A binder for this site must cover a patch of hydrophobic side chains, spread across helices and strands, while accommodating the charged residues and backbone groups among them. Burying nonpolar surface favors association, but a polar group that loses its water needs a new partner. The target is a ribosomal protein/NADH dehydrogenase domain-containing protein from Malassezia, and the binder is a three-helix miniprotein of 67 residues.

Target sequence: MARGARHAATVRAAIAALQADAPAHHMPALTQLVFHVPHKLDNPRLWDLMRRQLPKVVYANPQVDVQVAPTQPNEATSVRVHFANMPERTIVLGDKPASEILRELRTMGRFAHEQR

Starting binder sequence: QEATPEEKAEAFFRIMKRFLKQLLPLFEEDGPDGEATIERLRELFGGGDEINEELIEEVFEEYRRKQ

Structure prediction before any mutation:
Amino acid sequence: MARGARHAATVRAAIAALQADAPAHHMPALTQLVFHVPHKLDNPRLWDLMRRQLPKVVYANPQVDVQVAPTQPNEATSVRVHFANMPERTIVLGDKPASEILRELRTMGRFAHEQR
Amino acid sequence: QEATPEEKAEAFFRIMKRFLKQLLPLFEEDGPDGEATIERLRELFGGGDEINEELIEEVFEEYRRKQ
């Protein structure tokens, strides 16, 4: 339990940071993200996205469902993005920085919100 | 009507736990490459600390006790 207490303190600090950033990442129309990953997670863009950006989106959007779907080994890693009020979109990771992927997602989220 | 910070945290842990549980089986069969991938997943919360299903469960239980 002593090791768990240290880890818990680290996670609590991370949650407090996510709470502070939550308004910037709120996307009320976002309903689902489906990560299409090859069987290896050595895509550095996906890894960075998962580590640094996805937590921000998930915390800010408690309504969202996040799924993983395997992809064929020769297919690019992508994220299918579902909004309540418009057709699904796909973000192909390619060589894009994770911050650019998050920015694309937020732009889609603002557009979806404005389509009332 | 927006979720409270407590509701957001509870949903966050539920969603992240489910996400991690879906990822781990995809890489179990890859030997050393799969183990390296699992180690990278342990850094999911960005701290450099070891993060795994046991840690996530422990933090989730501590969060529930504070409710």
């Amino acid at each position: 339990m002593a090791r768990g207490a240290r880890h818990a303190a680290t996670v609590r600090a991370a949650i407090a940071a996510l709470q502070a950033d939550a308004p910037a990442h709120h996307m009320p129309a976002l309903t689902q993200l489906v990560f299409h990953v090859p069987h290896k997670l050595d895509n550095p863009r996906l890894w960075d996205l998962m580590r640094r950006q996805l937590p921000k989106v998930v915390y800010a959007n408690p309504q969202v469902d996040v799924q993983v779907a395997p992809t064929q080994p020769n297919e690019a890693t992508s994220v299918r993005v579902h909004f309540a009020n418009m057709p699904e979109r796909t973000i192909v990771l390619g060589d894009k920085p994770a911050s650019e992927i998050l920015r694309e997602l937020r732009t889609m989220g603002r557009f979806a919100h404005e389509q009332r | 009507q927006e979720a409270t910070p407590e509701e957001k945290a509870e949903a966050f842990f539920r969603i992240m736990k489910r996400f991690l549980k879906q990822l781990l089986p995809l890489f179990e069969e890859d030997g050393p490459d799969g183990e390296a991938t699992i180690e990278r997943l342990r850094e999911l919360f960005g701290g450099g600390d070891e993060i795994n299903e046991e840690l996530i469960e422990e933090v989730f239980e501590e969060y529930r006790r504070k409710q």

Every structure and outcome here is computed, and none is measured in the laboratory.

The starting binder works mainly through helix 1. Its P5, K8, A11 and F12 lie around target Y59 and P62, its I15, M16, F19 and L23 cover a patch that includes target M50, L54, V58, V66 and V68, and its L26 and F27 reach the far end of the site. Each mutant is made from the best design so far, called the parent, and compared with it.

The first mutant combines F13S, F27I and E62L. Where these substitutions are made, the binder's predicted affinity is preserved. In helix 1, F13 rests against target I15 and F27 against target H39, K40 and L41, whereas S13 has no lasting contact and I27 only grazes target L41. Position 62, in helix 3, has no steady partner in either form. The pose shifts, and binder P5 leaves target Q19. Both rings appear dispensable in this combination, but with no gain the parent stays.

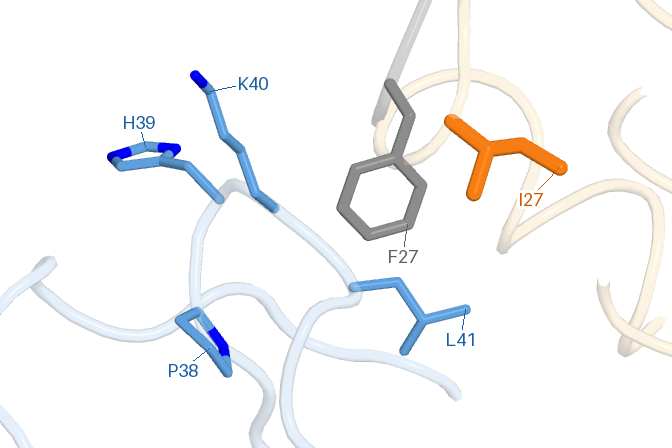
Binder F27I beside target P38, H39, K40 and L41, with the old side chain in gray, the new one in orange and target residues in blue. Each close-up shows one of several predicted models, with close polar atoms joined by dashes; the description keeps to bonds found in a majority of the models.

The model suggests that L26M leaves affinity for the target about where it was. L26, late in helix 1, touches target P70, and the longer, more flexible methionine also reaches target V68 and A69. Elsewhere, binder D30 meets target H39 and binder L44 meets target R51. Broader contact need not mean a better design, and L26M is set aside.

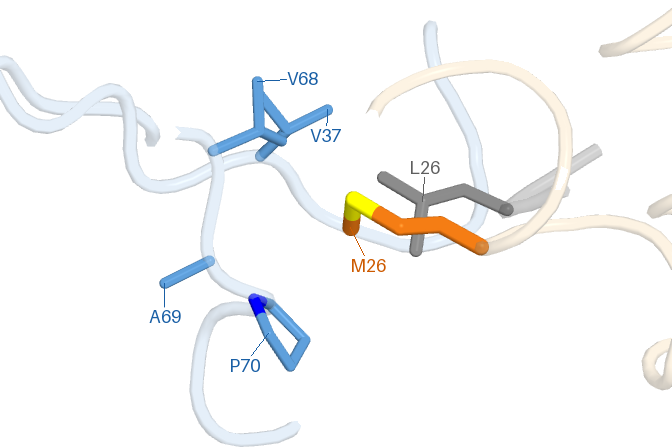
Binder L26M with target V37, V68, A69 and P70.

Predicted binding after K8L is far worse than that of the parent. K8, early in helix 1, lies against target Y59 and P62, while the leucine mutant cannot be placed reliably on the target. Lysine offers a slender hydrocarbon stem ending in a charge, so either the branching of leucine or the lost charge could be responsible.

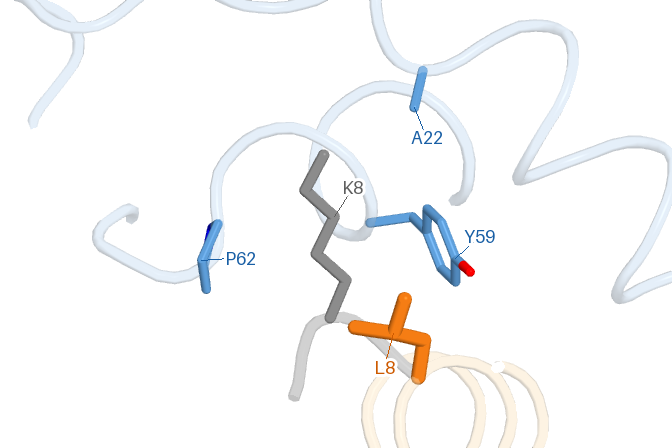
Binder K8L with target A22, Y59 and P62.

Where K8M is made, the binder's predicted affinity falls steeply. Methionine is unbranched and roughly mimics the stem that lysine lays against target Y59 and P62, yet no credible complex emerges. Branching therefore cannot explain both results, and the likelier inference is that the amino group matters, even though K8 shows no salt bridge to the target.

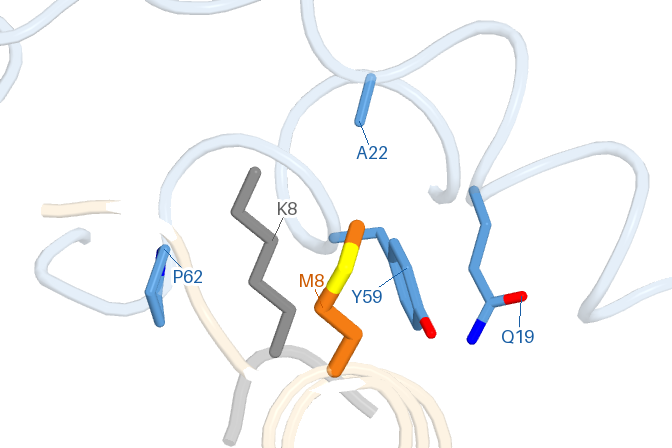
Binder K8M with target Q19, A22, Y59 and P62.

The model suggests that R18I leaves affinity much lower than before. R18, midway along helix 1, forms a salt bridge with D65 on a target strand. Isoleucine cannot pair with a carboxylate, and its β-branched shape is less suited to a helix. Either effect may contribute, but the mutant gives no dependable pose to inspect.

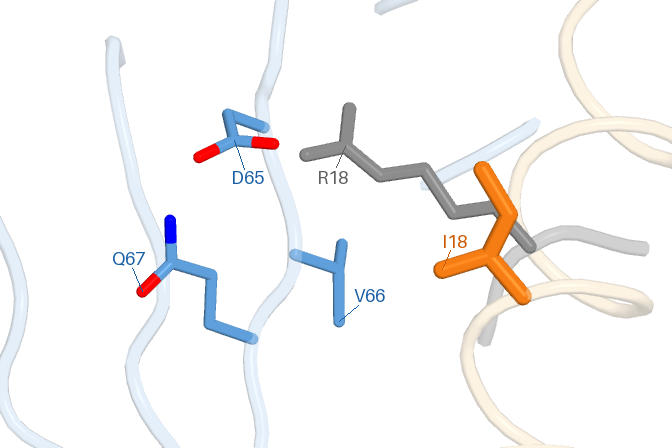
Binder R18I with target D65, V66 and Q67.

Binding after K66L is expected to be on par with that of the parent. Position 66 lies at the end of helix 3, where neither lysine nor leucine holds a contact with the target. The pose shifts, but a nonpolar side chain with no target surface to cover presumably has little to offer, and K66 stays.

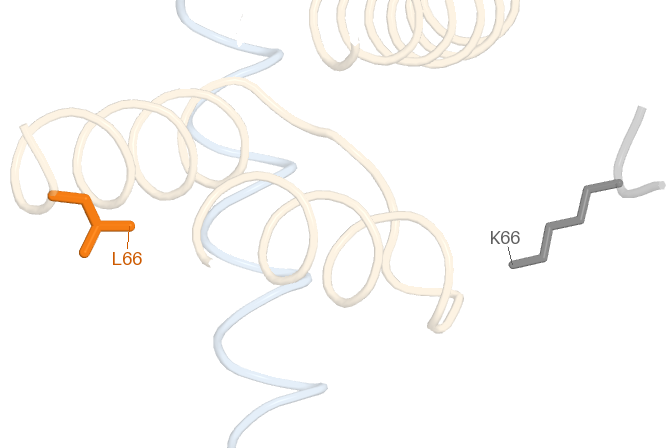
Binder K66L, with the old binder laid onto the new pose and no target residue close enough to draw.

Where A9L, L41I and E58V are made together, predicted affinity holds steady. In helix 1, A9 only brushes target I15 and Y59, and leucine settles against both. In helix 2, I41 keeps the contacts of the original leucine with target L41 and W47, while position 58 in helix 3 stays out of the interface. Binder D30 gains a hydrogen bond to target H39 and binder L26 reaches target V68, but binder P5 and F13 lose target Q19 and I15, respectively. The gains and losses may cancel, and the parent is retained.

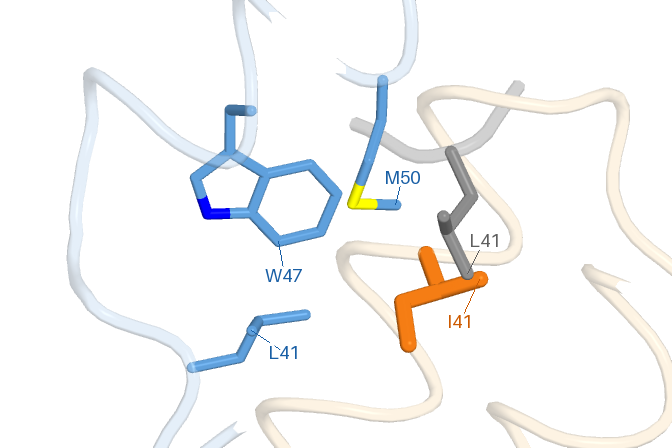
Binder L41I with target L41, W47 and M50.

The model suggests that K8E, D30N and E50Q together leave affinity far lower than before. In the parent, K8 rests on target Y59 and P62, D30 at the end of helix 1 skims target H39 and K40, and E50 in helix 3 has no steady partner. The mutant has no trustworthy pose. Charge reversal at position 8 is the leading suspect, given K8L and K8M, although it is not tested alone.

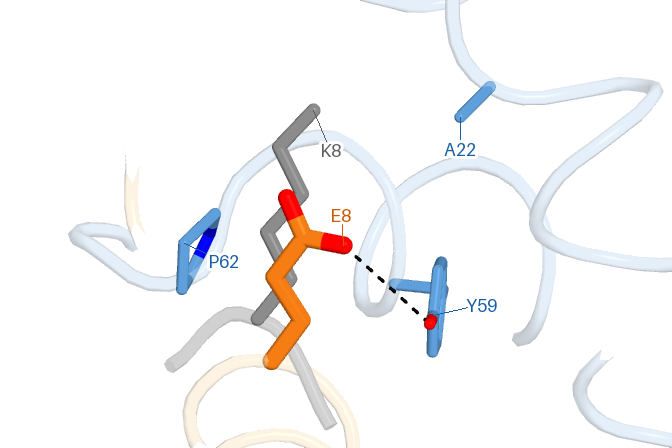
Binder K8E with target A22, Y59 and P62.

Computed binding after V59I matches that of the parent. The substitution adds a methylene group in helix 3, at a position where neither side chain engages the target. The binder seems to absorb the extra bulk without benefit, and V59 is kept.

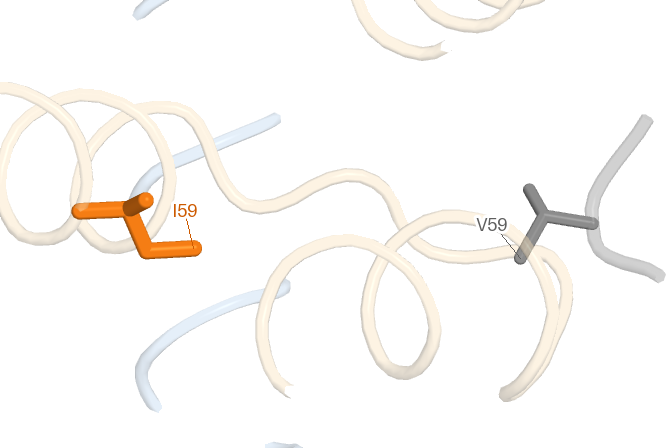
Binder V59I, with the old binder superimposed on the new pose and no target residue within drawing range.

Where K8I, F12Y and R18S are combined in helix 1, predicted affinity drops sharply. Serine removes the charge that pairs with target D65, and isoleucine replaces the lysine on target Y59 and P62. Tyrosine adds a hydroxyl to a ring that sits among target I15, L18, P55, V58 and Y59. No reliable complex results. Since substitutions at positions 8 and 18 are each damaging alone, this mutant says little about F12Y.

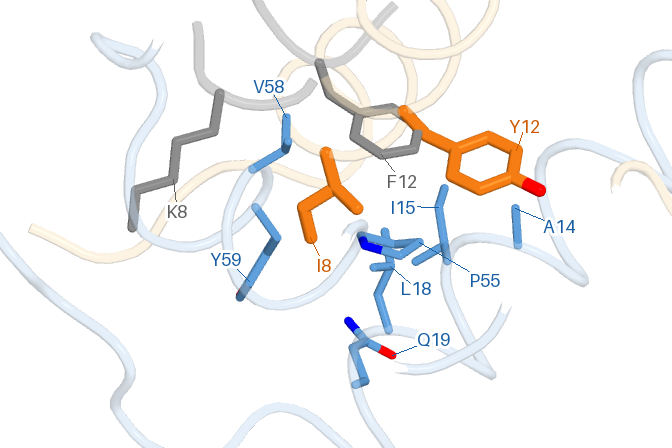
Binder F12Y and K8I with target residues including I15, L18, P55, V58 and Y59.

The model suggests that E62D leaves affinity essentially unchanged. Aspartate keeps the negative charge on a shorter side chain, and neither residue makes a lasting contact from this part of helix 3. The pose moves, but there is no advantage to carry forward.

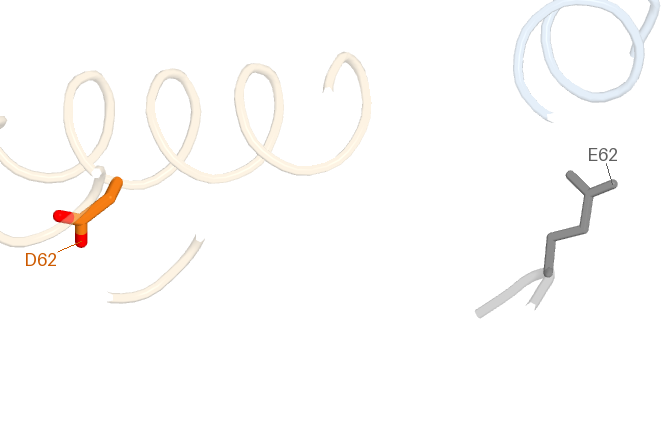
Binder E62D, with the old binder overlaid on the new pose and no target residue near enough to show.

Predicted binding after Q22W, T37I and L41D is far poorer than that of the parent. Q22, in helix 1, hydrogen bonds to the backbone of target V66 and V68 and lies against target Q67 and V68. The bulky indole of tryptophan cannot reproduce an amide's paired donor and acceptor. In helix 2, L41D puts a charge where leucine meets target L41 and W47, while T37 has no steady contact to lose. Both Q22W and L41D are plausible causes, but they come together and the mutant cannot be positioned with confidence.

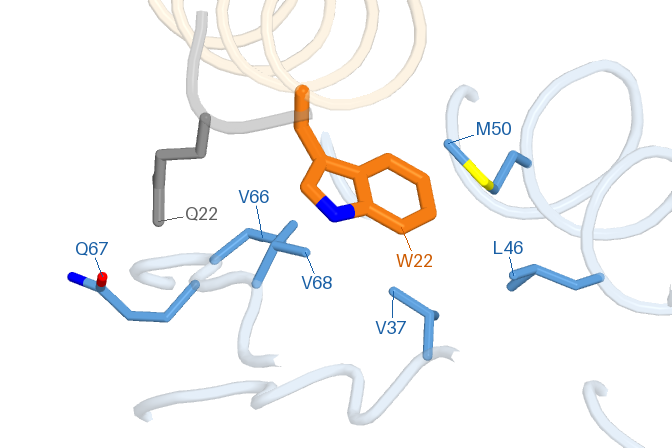
Binder Q22W with target V37, L46, M50, V66, Q67 and V68.

Where F12L, L44V and E50A are made, the binder's predicted affinity climbs. L12 keeps the contacts of phenylalanine with target P55, V58 and Y59 but gives up target I15 and L18. In helix 2, L44 scarcely reaches target R51, whereas V44 lies against target W47 and makes a backbone hydrogen bond to that arginine. In helix 3, A50 lightly touches target A14, where E50 has no lasting contact. Binder I15 also loses target V64. Smaller side chains may let helices 2 and 3 settle closer to the target, although no single substitution can take the credit. This mutant becomes the parent.

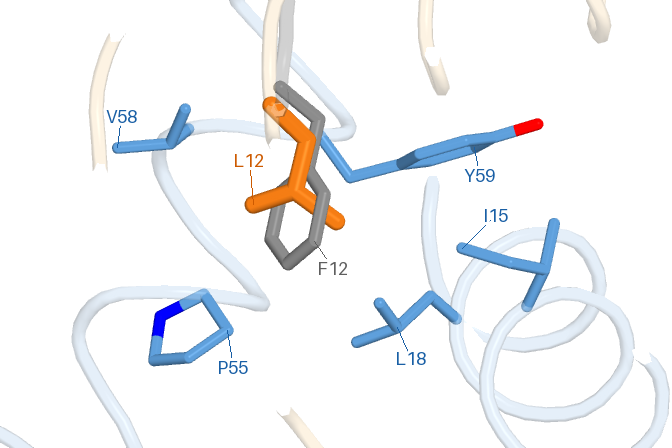
Binder F12L with target I15, L18, P55, V58 and Y59.

The model suggests that A11W, I15F and N52F leave affinity far below that of the new parent. In helix 1, A11 fits against target P62 and I15 against target V58 and V66, while N52 in helix 3 has no steady partner. With aromatic rings at all three positions, no convincing pose is found. Crowding along helix 1 is a reasonable explanation, though an unproven one.

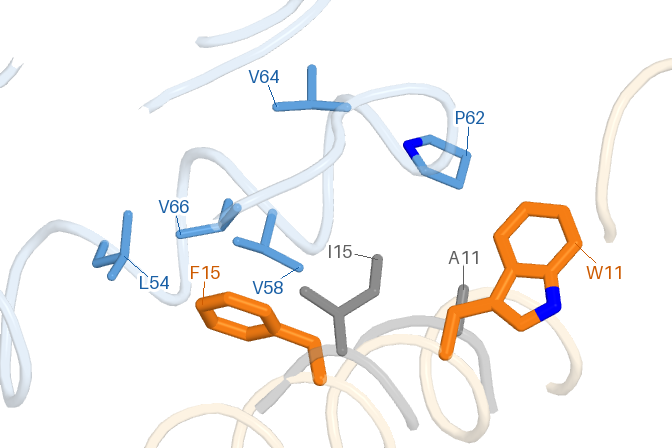
Binder I15F and A11W with target L54, V58, P62, V64 and V66.

Binding after A11M, F45K and D49Q is predicted to be worse than that of the parent. M11 still meets target P62. In helix 2, however, F45 covers target M50 and R51, and lysine holds neither. In the following loop, D49 grazes target R51 and glutamine rests on target R52. Binder Q22 trades its hydrogen bond to the target V66 backbone for one to Q67, and target M50 loses binder L23 while gaining binder L20 and N52. The lost aromatic packing is a likely cost, but it cannot be separated from the other changes.

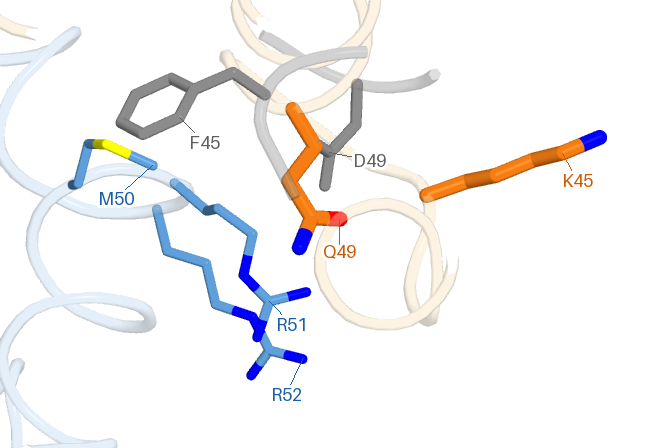
Binder D49Q and F45K with target M50, R51 and R52.

Where P5A is made, modelled affinity is maintained. At the start of helix 1, alanine loses the contact of proline with target Q19 but keeps the backbone hydrogen bond to target Y59, which evidently does not need the ring. Binder I15 regains target V64, binder E29 meets target H39, and binder F13 leaves target I15. The parent keeps P5.

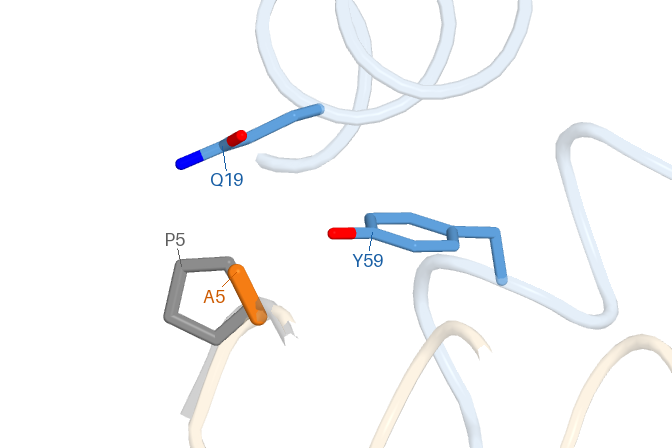
Binder P5A with target Q19 and Y59.

The model suggests that G46S leaves affinity higher than before. Neither glycine nor serine at this helix 2 position makes a steady contact with the target, so local contacts do not explain the gain. The differences appear in helix 1, where F27 reaches target V37 and D30 both touches and hydrogen bonds to target H39. Serine allows fewer backbone conformations than glycine and may steady the bundle. G46S is carried forward into the parent.

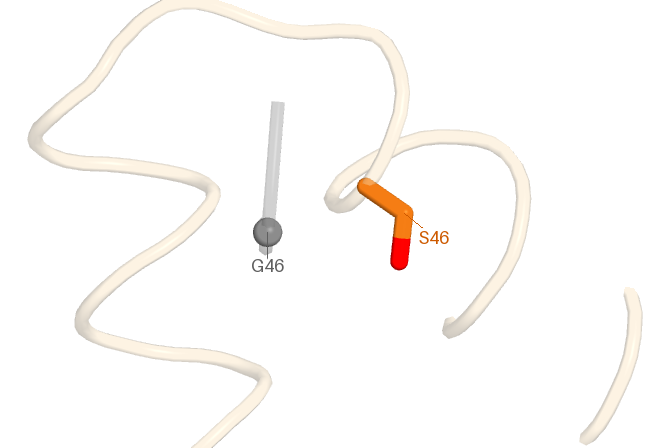
Binder G46S, with no target residue close enough to draw.

Predicted binding after P5E is level with that of the parent. Glutamate gives up the packing against target Q19 and the backbone hydrogen bond to target Y59, and only skims these residues and target I15 and A16. Binder K8 gains a hydrogen bond to target Q19, and binder F13 and R40 meet target V11 and W47, respectively, while binder D30 loses its hydrogen bond to target H39. These changes may offset one another, and P5E is not adopted.

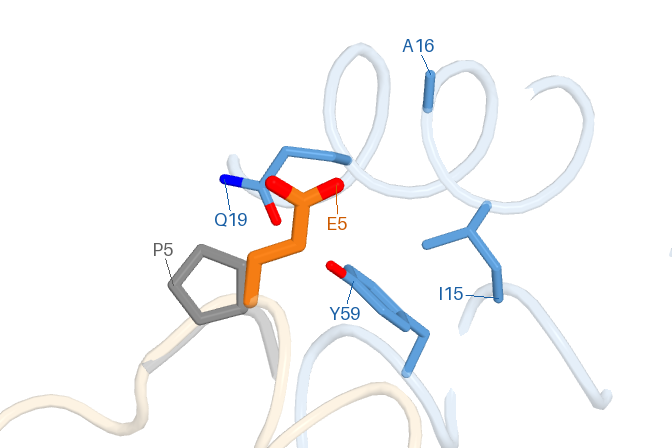
Binder P5E with target I15, A16, Q19 and Y59.

The best design overall carries F12L, L44V, G46S and E50A. It is predicted to bind far better than the starting binder, and its interface is modelled with confidence.

Final binder sequence: QEATPEEKAEALFRIMKRFLKQLLPLFEEDGPDGEATIERLREVFSGGDAINEELIEEVFEEYRRKQ

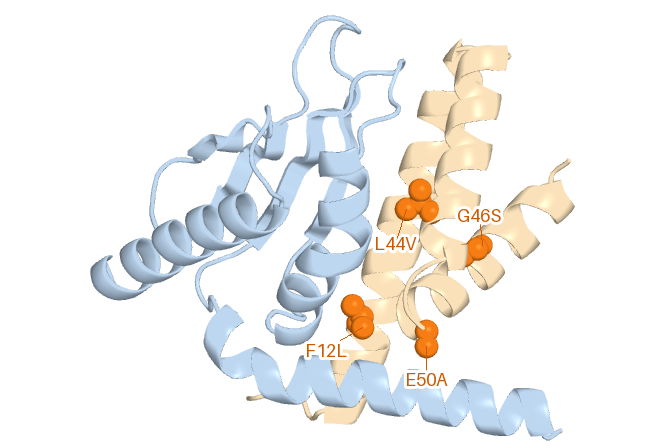
The whole final complex, with the target in pale blue, the binder in pale orange and the side chains that differ from the start as orange spheres.

For this target, the predictions favor a continuous nonpolar face on binder helix 1. Its L12, I15 and M16 cover the region around target P55 and V58, its F19 and L23 lie over target M50 and V68, and its L26 and F27 meet target V37. Polar groups border this face, with the amide of binder Q22 bonding to the target strand backbone and binder D30 to target H39. From helix 2, T37, L41 and V44 gather around target W47, and F45 covers target M50 and R51. Helix 3 also contributes in the final model: A50 meets target T10 and V11, I51 meets target A14, I15 and L18, and N52, E54 and E57 make polar contacts with target R51, H7 and R3, respectively.

The predictions also favor keeping lysine at binder position 8 and arginine at 18, where every nonpolar replacement tried is very costly, although the salt bridge to target D65 is not among the final contacts. They favor the smaller residues at 12, 44 and 50 as a set, and serine over glycine at 46. On the weaker evidence of combined substitutions, they disfavor large rings at 11, 15 and 22 and charges at 41 and 45. Binder positions 5, 59, 62 and 66 tolerate the substitutions tried but offer no predicted gain.